# Shaping a Nanobody Against an SH3 Domain-Containing Protein

The target was an SH3 domain-containing protein from Algimonas, possibly one domain of a longer chain. Its site combined strands bearing aromatic and acidic side chains with loops rich in threonine and aliphatic residues.

Target sequence: MSSTQKLTLTATATLGGLYHVDADKTPSGFAVPRFVSLKFGKVNARTGPSRNHSIAYQYQRRGLPVIVVAETEMWRKVRDISGDEAWVRKPALSGEKFAVLTTEATLYAKPDASARSLARIEQGALVQLETCSSDGYCLIRTDNGIKGFTEKHALWGAQNID

Starting nanobody: QVKLEESGGGSVQAGGSLRLSCAASGHISAFPAMGWFRQVPGKEREGVARINILLNRLWYADSVRDRFTISQDNAKNTVYLQMNSLKLEDTAIYYCTLAEGDFLRGRVIYEVWGQGTQVTVSS

Co-folded model of the target and the binder:
Amino acid sequence: MSSTQKLTLTATATLGGLYHVDADKTPSGFAVPRFVSLKFGKVNARTGPSRNHSIAYQYQRRGLPVIVVAETEMWRKVRDISGDEAWVRKPALSGEKFAVLTTEATLYAKPDASARSLARIEQGALVQLETCSSDGYCLIRTDNGIKGFTEKHALWGAQNID
Amino acid sequence: QVKLEESGGGSVQAGGSLRLSCAASGHISAFPAMGWFRQVPGKEREGVARINILLNRLWYADSVRDRFTISQDNAKNTVYLQMNSLKLEDTAIYYCTLAEGDFLRGRVIYEVWGQGTQVTVSS
């Protein structure tokens, strides 16, 4: 199985098994699950929802999309694209929308595969999501500022999961 | 298959620094975790540091947190372990590892081990 096939399979599997909680029943007032992003370039992720719980790992990727899968008043349990879960503080998350490419993809000038190619984007790249449409394309912005359209299915973070 | 090329290591006085390198080649998964274990003869191996390459997500053992830094150079498929403020207790054989995990469960499915690099800290 190629590395592209493994990432795509893993990314699809991480969307499964999500337990839904309506927005009116969460501390935040937002539904669970939902995509959010890491707000800072260093975010501690802990084994439980308190500072007394040990640090399981530290994220060093600002903007990384993650799924909120559970909440307390000040903590969010997040699942990353690898499927691992840990707790982060509420202020370490942003509602700003990002995605990770699960495959190498082309950035197009229009939401159409026959449109002019603006760039190639590597598997694993982080992009900012602007909008996604029913035609299966999302308008994104690369880290070097190029805006364009790419296929929604290549973007982990663009799925409708709530 | 996957091969790991280790470098760095050696002898240093307590308080000193060393930098280990580990370059991966071969058929690498999209989601490799790389890092180091260490082993003192007669004791079990213990994890030192790991990095998930895609996520730039880092883990450190409590005994090395704040003294060791793991980092990556994606262009070279290489990870580095910067070891500062070295102590006598850090003397061990350091093994680079690469793992493909069951990311849904956080389990490791596959591990590759380097040949090991001696680090010796003297007073």

Residues are numbered sequentially along each chain, not by an antibody scheme. Initially, the binder's CDR2 loop lay along target Y57 to R61 and reached D80 and D84, while CDR1 and CDR3 met the target's N-terminal stretch. All structures and outcomes were computed, with nothing measured.

## Candidate 1

Replacing I with V at position 28 and L with S at position 55 was expected to hurt greatly. Binder I28 had only grazed target S3, whereas binder L55 had rested against target L64 and D80. The candidate could not be placed reliably, so the loss of leucine's nonpolar bulk was only a plausible cause.

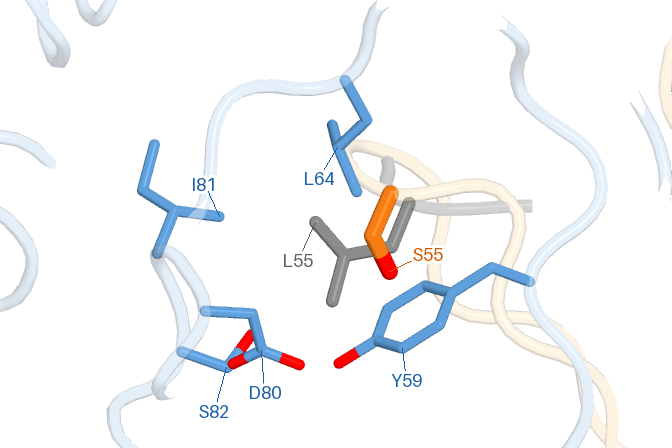
L to S at position 55, with the old side chain gray, the new one orange, and target residues including L64, D80 and I81 blue. The close-ups each come from a single predicted structure, whose polar contacts are dashed; some don't hold up in repeat predictions, and the text doesn't count them.

## Candidate 2

F to L at position 31 and G to I at position 101 were expected to help, and the candidate became the running best. Binder F31 had touched target L7, T10, I81 and S82; leucine kept only L7. Position 101 had no stable contact before or after. The binder shifted and its L55 reached target I81, so the smaller residue at 31 may have let CDR2 settle more closely.

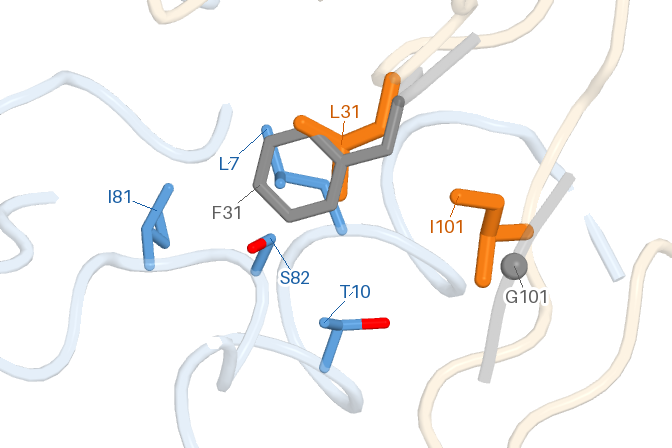
F to L at position 31 and G to I at position 101, with target L7, T10, I81 and S82.

## Candidate 3

L to P at position 54, with L to I at position 104, was expected to hurt badly. Proline kept the backbone hydrogen bond to target R61 but lost leucine's contact with target G124. Binder 104 traded a light touch on target A13 for packing against L9 and T10. That gain apparently could not offset lost packing or a constrained backbone in CDR2.

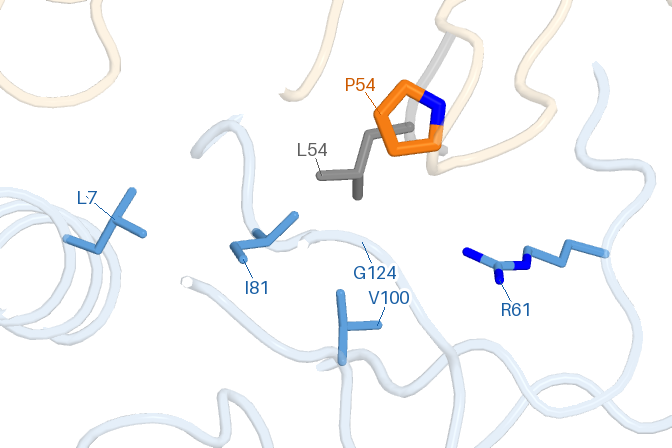
L to P at position 54, with target R61, I81, V100 and G124.

## Candidate 4

Together, L to K at position 55, L to V at position 58 and F to R at position 103 were expected to hurt severely. No dependable pose emerged. Binder L55 had packed against target L64, D80 and I81, and binder F103 against target T10 and S82, so charges there may have been costly to bury. Valine might also have disturbed the backbone pairing with target Q58.

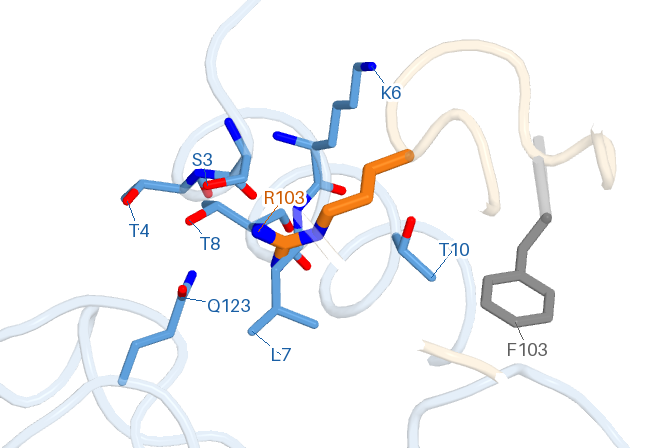
F to R at position 103, laid onto the earlier pose beside target K6, L7 and T10.

## Candidate 5

A to I at position 30, P to V at position 32 and R to K at position 57 were expected to help, and all were carried forward. Like arginine, lysine formed salt bridges with target D80 and D84, hydrogen-bonded to S82 and lay against Y57 and Y59. Both offer a positive tip for the acids and a hydrocarbon stem for the rings.

Binder 30 moved from target S3 and L7 to Q123, while binder 32 remained unengaged. Binder L31 also gained target L9, and binder F103 gained target I81. No single replacement could be credited.

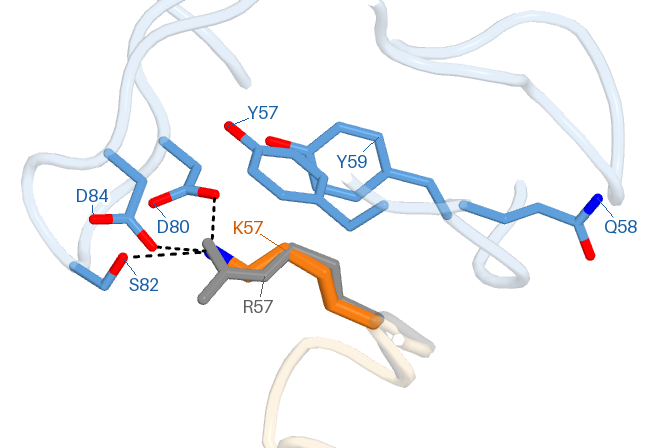
R to K at position 57, with target Y57, Y59, D80, S82 and D84.

## Candidate 6

This candidate carried L to E at both positions 31 and 58, a pair expected to hurt greatly. Binder 31 gave up packing against target L7 and L9, merely brushing L7 and Q123. Binder 58 kept its backbone bond to target Q58 but exchanged packing against Q60 for a hydrogen bond. The new bond probably did not repay the lost nonpolar contact.

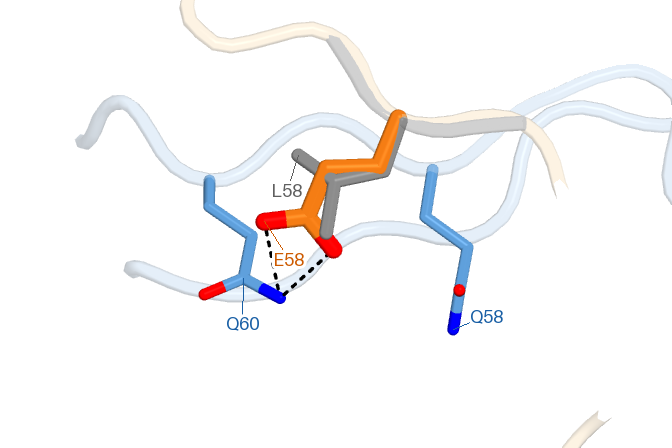
L to E at position 58, with target Q58 and Q60.

## Candidate 7

N to L at position 56, K to H at position 57 and L to D at position 104 were expected to hurt severely. The resulting pose was too uncertain to read. Leucine could not reproduce asparagine's side-chain hydrogen bond to the backbone of target Q60, and histidine, shorter and mostly neutral, seemed a poor partner for target D80 and D84. Binder L104 had only skimmed target T10.

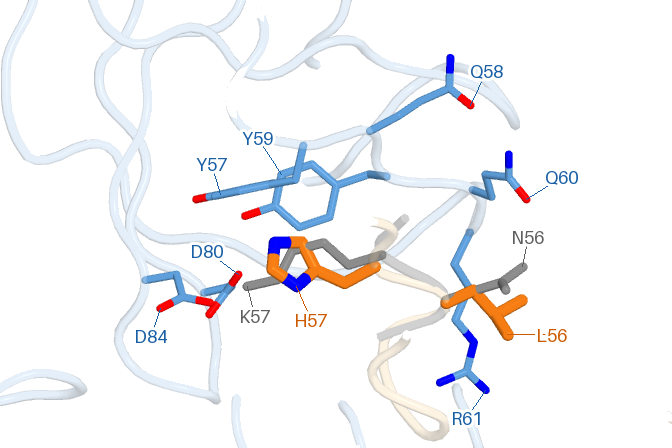
K to H at position 57 and N to L at position 56, with target Y59, Q60, D80 and D84.

## Candidate 8

H to Y at position 27, R to Y at position 105 and I to V at position 109 were expected to make little difference and were not kept. Binder Y27 gained a hydrogen bond to target S3, binder 109 slipped from target L7 to graze K6, and binder 105 stayed unengaged. Elsewhere, a new salt bridge from binder E100 to target K6 accompanied lost packing against target L9. Gains and losses may have cancelled.

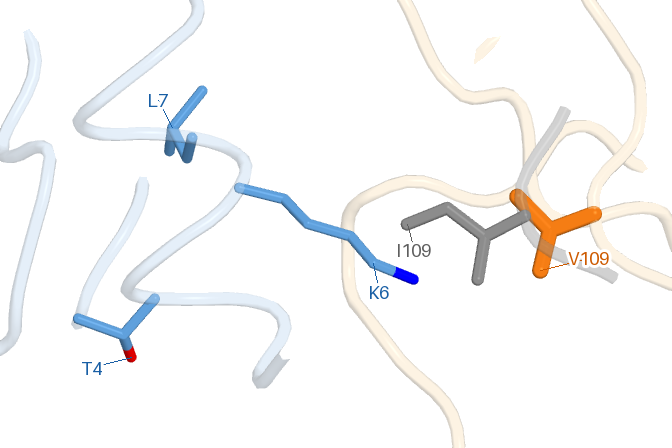
I to V at position 109, with target T4, K6 and L7.

## Candidate 9

L to P at position 104 and R to A at position 105 were expected neither to help nor to hurt, leaving the running best unchanged. Proline settled against target A13, whereas leucine had brushed T10; position 105 still had no lasting partner. As in candidate 8, the binder gained target K6 and lost L9, suggesting that this stretch accepted alternative arrangements of similar value.

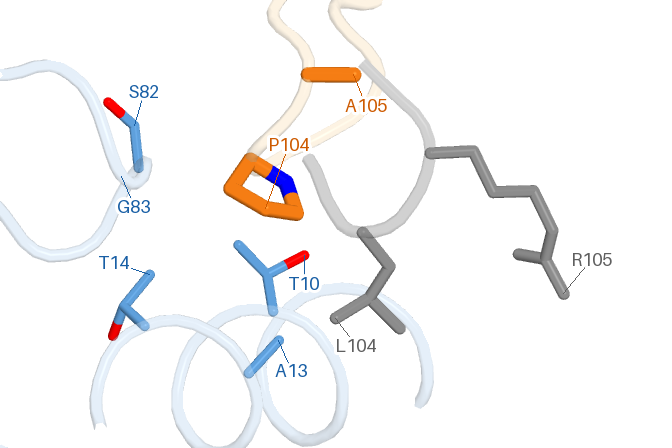
L to P at position 104 and R to A at position 105 near target T10 and A13, with the old binder laid onto the new pose.

## Candidate 10

The combination of N to G at position 56, I to T at position 101 and D to N at position 102 was expected to hurt. Glycine preserved the backbone pairing with target Q60 but lost asparagine's additional hydrogen bond and packing there. Binder 101 and 102 both lost touch with target L7, so either loop could have been responsible.

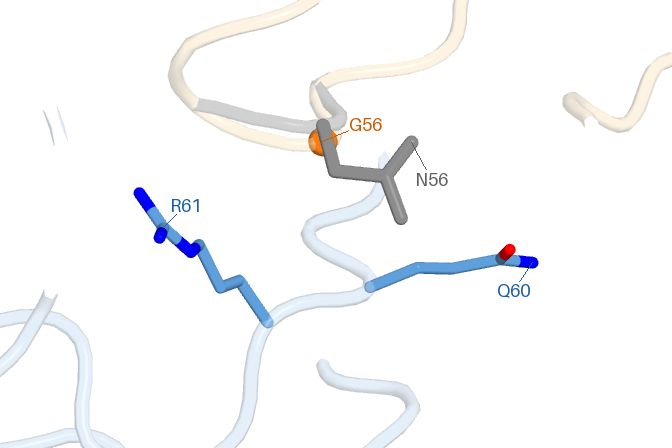
N to G at position 56, with target Q60 and R61.

## Candidate 11

L to F at position 55 and N to T at position 56 were expected to hurt substantially. Phenylalanine retained target L64 and I81 but exchanged D80 for W156. Threonine kept backbone pairing and packing with target Q60, yet lacked asparagine's side-chain bond. Binder L31 also left target L7 and L9, perhaps because the larger ring displaced the binder.

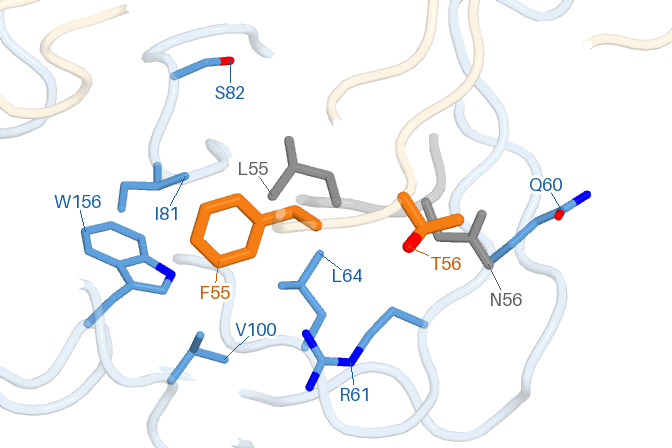
L to F at position 55 and N to T at position 56, with target Q60, L64, I81 and W156.

## Candidate 12

N to T at position 52, F to W at position 103 and Y to P at position 110 were expected to help, giving a new running best. Binder F103 had lain against target L9, I81 and S82. Tryptophan kept I81, reached target T102 and W156, and formed a backbone-to-backbone hydrogen bond with target T14.

The broader ring plausibly outweighed contacts lost elsewhere with target L7 and L9. Binder 52 and 110 had no stable contacts before or after, but their replacements could have contributed by reshaping the loops.

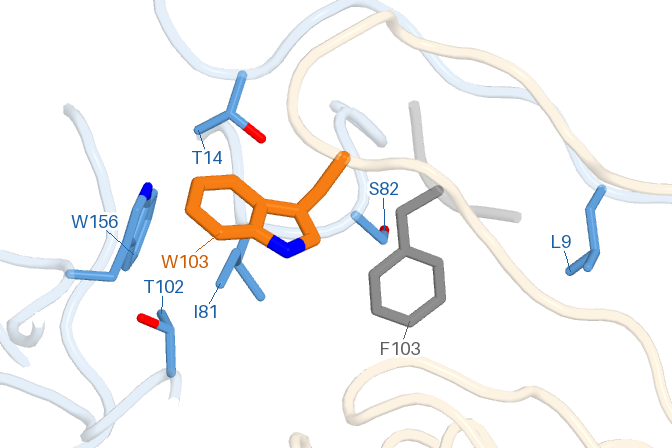
F to W at position 103, with target T14, I81, T102 and W156.

## Candidate 13

Changing L to F at both positions 55 and 58 was expected to hurt greatly. Binder F55 again kept target L64 and I81 while losing D80, and binder F58 retained leucine's contacts with target Q58 and Q60. CDR1 even gained hydrogen bonds to target Q123. Crowding was possible, but the contacts did not explain so large a decline.

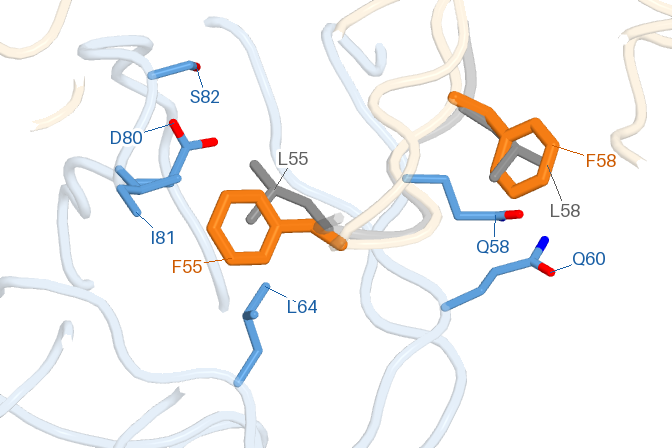
L to F at positions 55 and 58, with target Q58, Q60, L64, D80 and I81.

## Candidate 14

K to T at position 57, paired with L to I at position 104, was expected to hurt badly. The binder found no convincing placement. Threonine, short and uncharged, could not replace lysine's salt bridges to target D80 and D84. This seemed the likelier cause, since binder L104 had scarcely reached target A13.

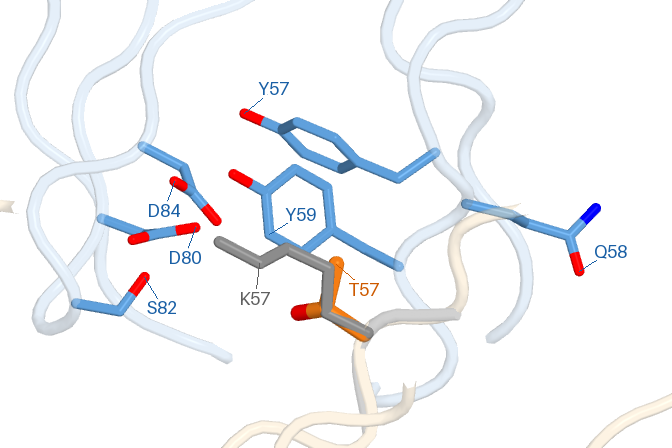
K to T at position 57, with target Y57, Y59, D80 and D84.

## Candidate 15

L to N at position 31, E to Q at position 100 and L to F at position 104 were expected to hurt. Binder L31 had by now settled against target I81 and S82, while asparagine lay against L7 instead. Binder 100 stayed unengaged, and binder F104 made fuller contact with target A13. Losing nonpolar cover over target I81 may have outweighed that gain.

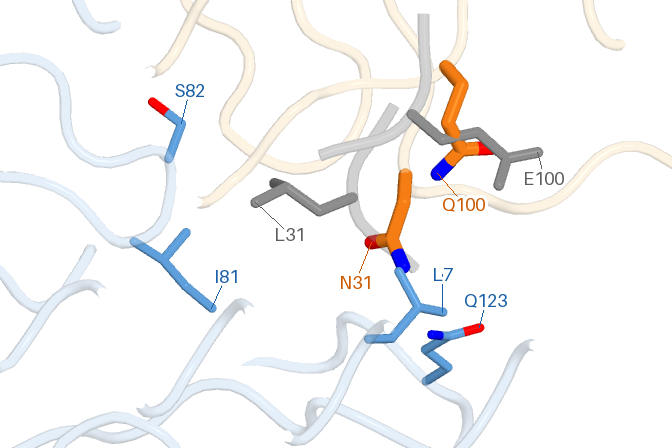
L to N at position 31 and E to Q at position 100, with target L7, I81 and S82.

## Candidate 16

R to E at position 50, L to F at position 54 and R to E at position 105 were expected to hurt severely. Binder 50 kept target L7 but lost L9, and binder 105 lost a glancing contact with target A13. Phenylalanine preserved leucine's contacts with target R61, I81, V100 and G124 and added Q123. These modest changes left the result unexplained, although reversing charges near an acidic site may have mattered.

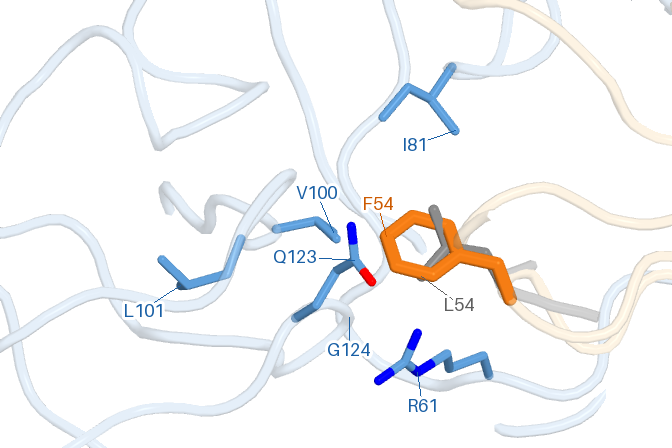
L to F at position 54, with target R61, I81, V100, Q123 and G124.

## The final design and the target's preferences

Candidate 12 was the overall best, predicted to bind far better than the starting nanobody. It combined its own replacements with those of candidates 2 and 5, giving binder I30, L31, V32, T52, K57, I101, W103 and P110.

Final sequence: QVKLEESGGGSVQAGGSLRLSCAASGHISILVAMGWFRQVPGKEREGVARITILLNKLWYADSVRDRFTISQDNAKNTVYLQMNSLKLEDTAIYYCTLAEIDWLRGRVIPEVWGQGTQVTVSS

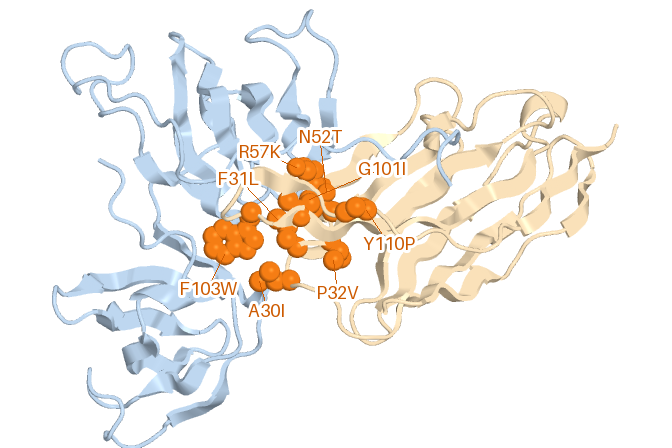
The final complex, with the target pale blue, the binder pale orange and side chains that differ from the start as orange spheres.

The predictions favored an interface built on binder positions 54 to 58, whose backbone hydrogen-bonded to target Q58, Q60 and R61. Within that segment they preferred leucine at 54, 55 and 58, asparagine at 56 for its extra hydrogen bond, and a long, positive side chain at 57 for target D80 and D84. Around it they favored aliphatic residues at binder 30, 31 and 101, and tryptophan at 103 against target I81, T102 and W156.

Candidates fared poorly when they shortened and neutralized binder 57, made binder 31 polar, or gave the CDR2 leucines smaller, charged or aromatic substitutes. Extra contacts alone did not ensure a better prediction. Because replacements always came in groups, each positional preference remained an inference.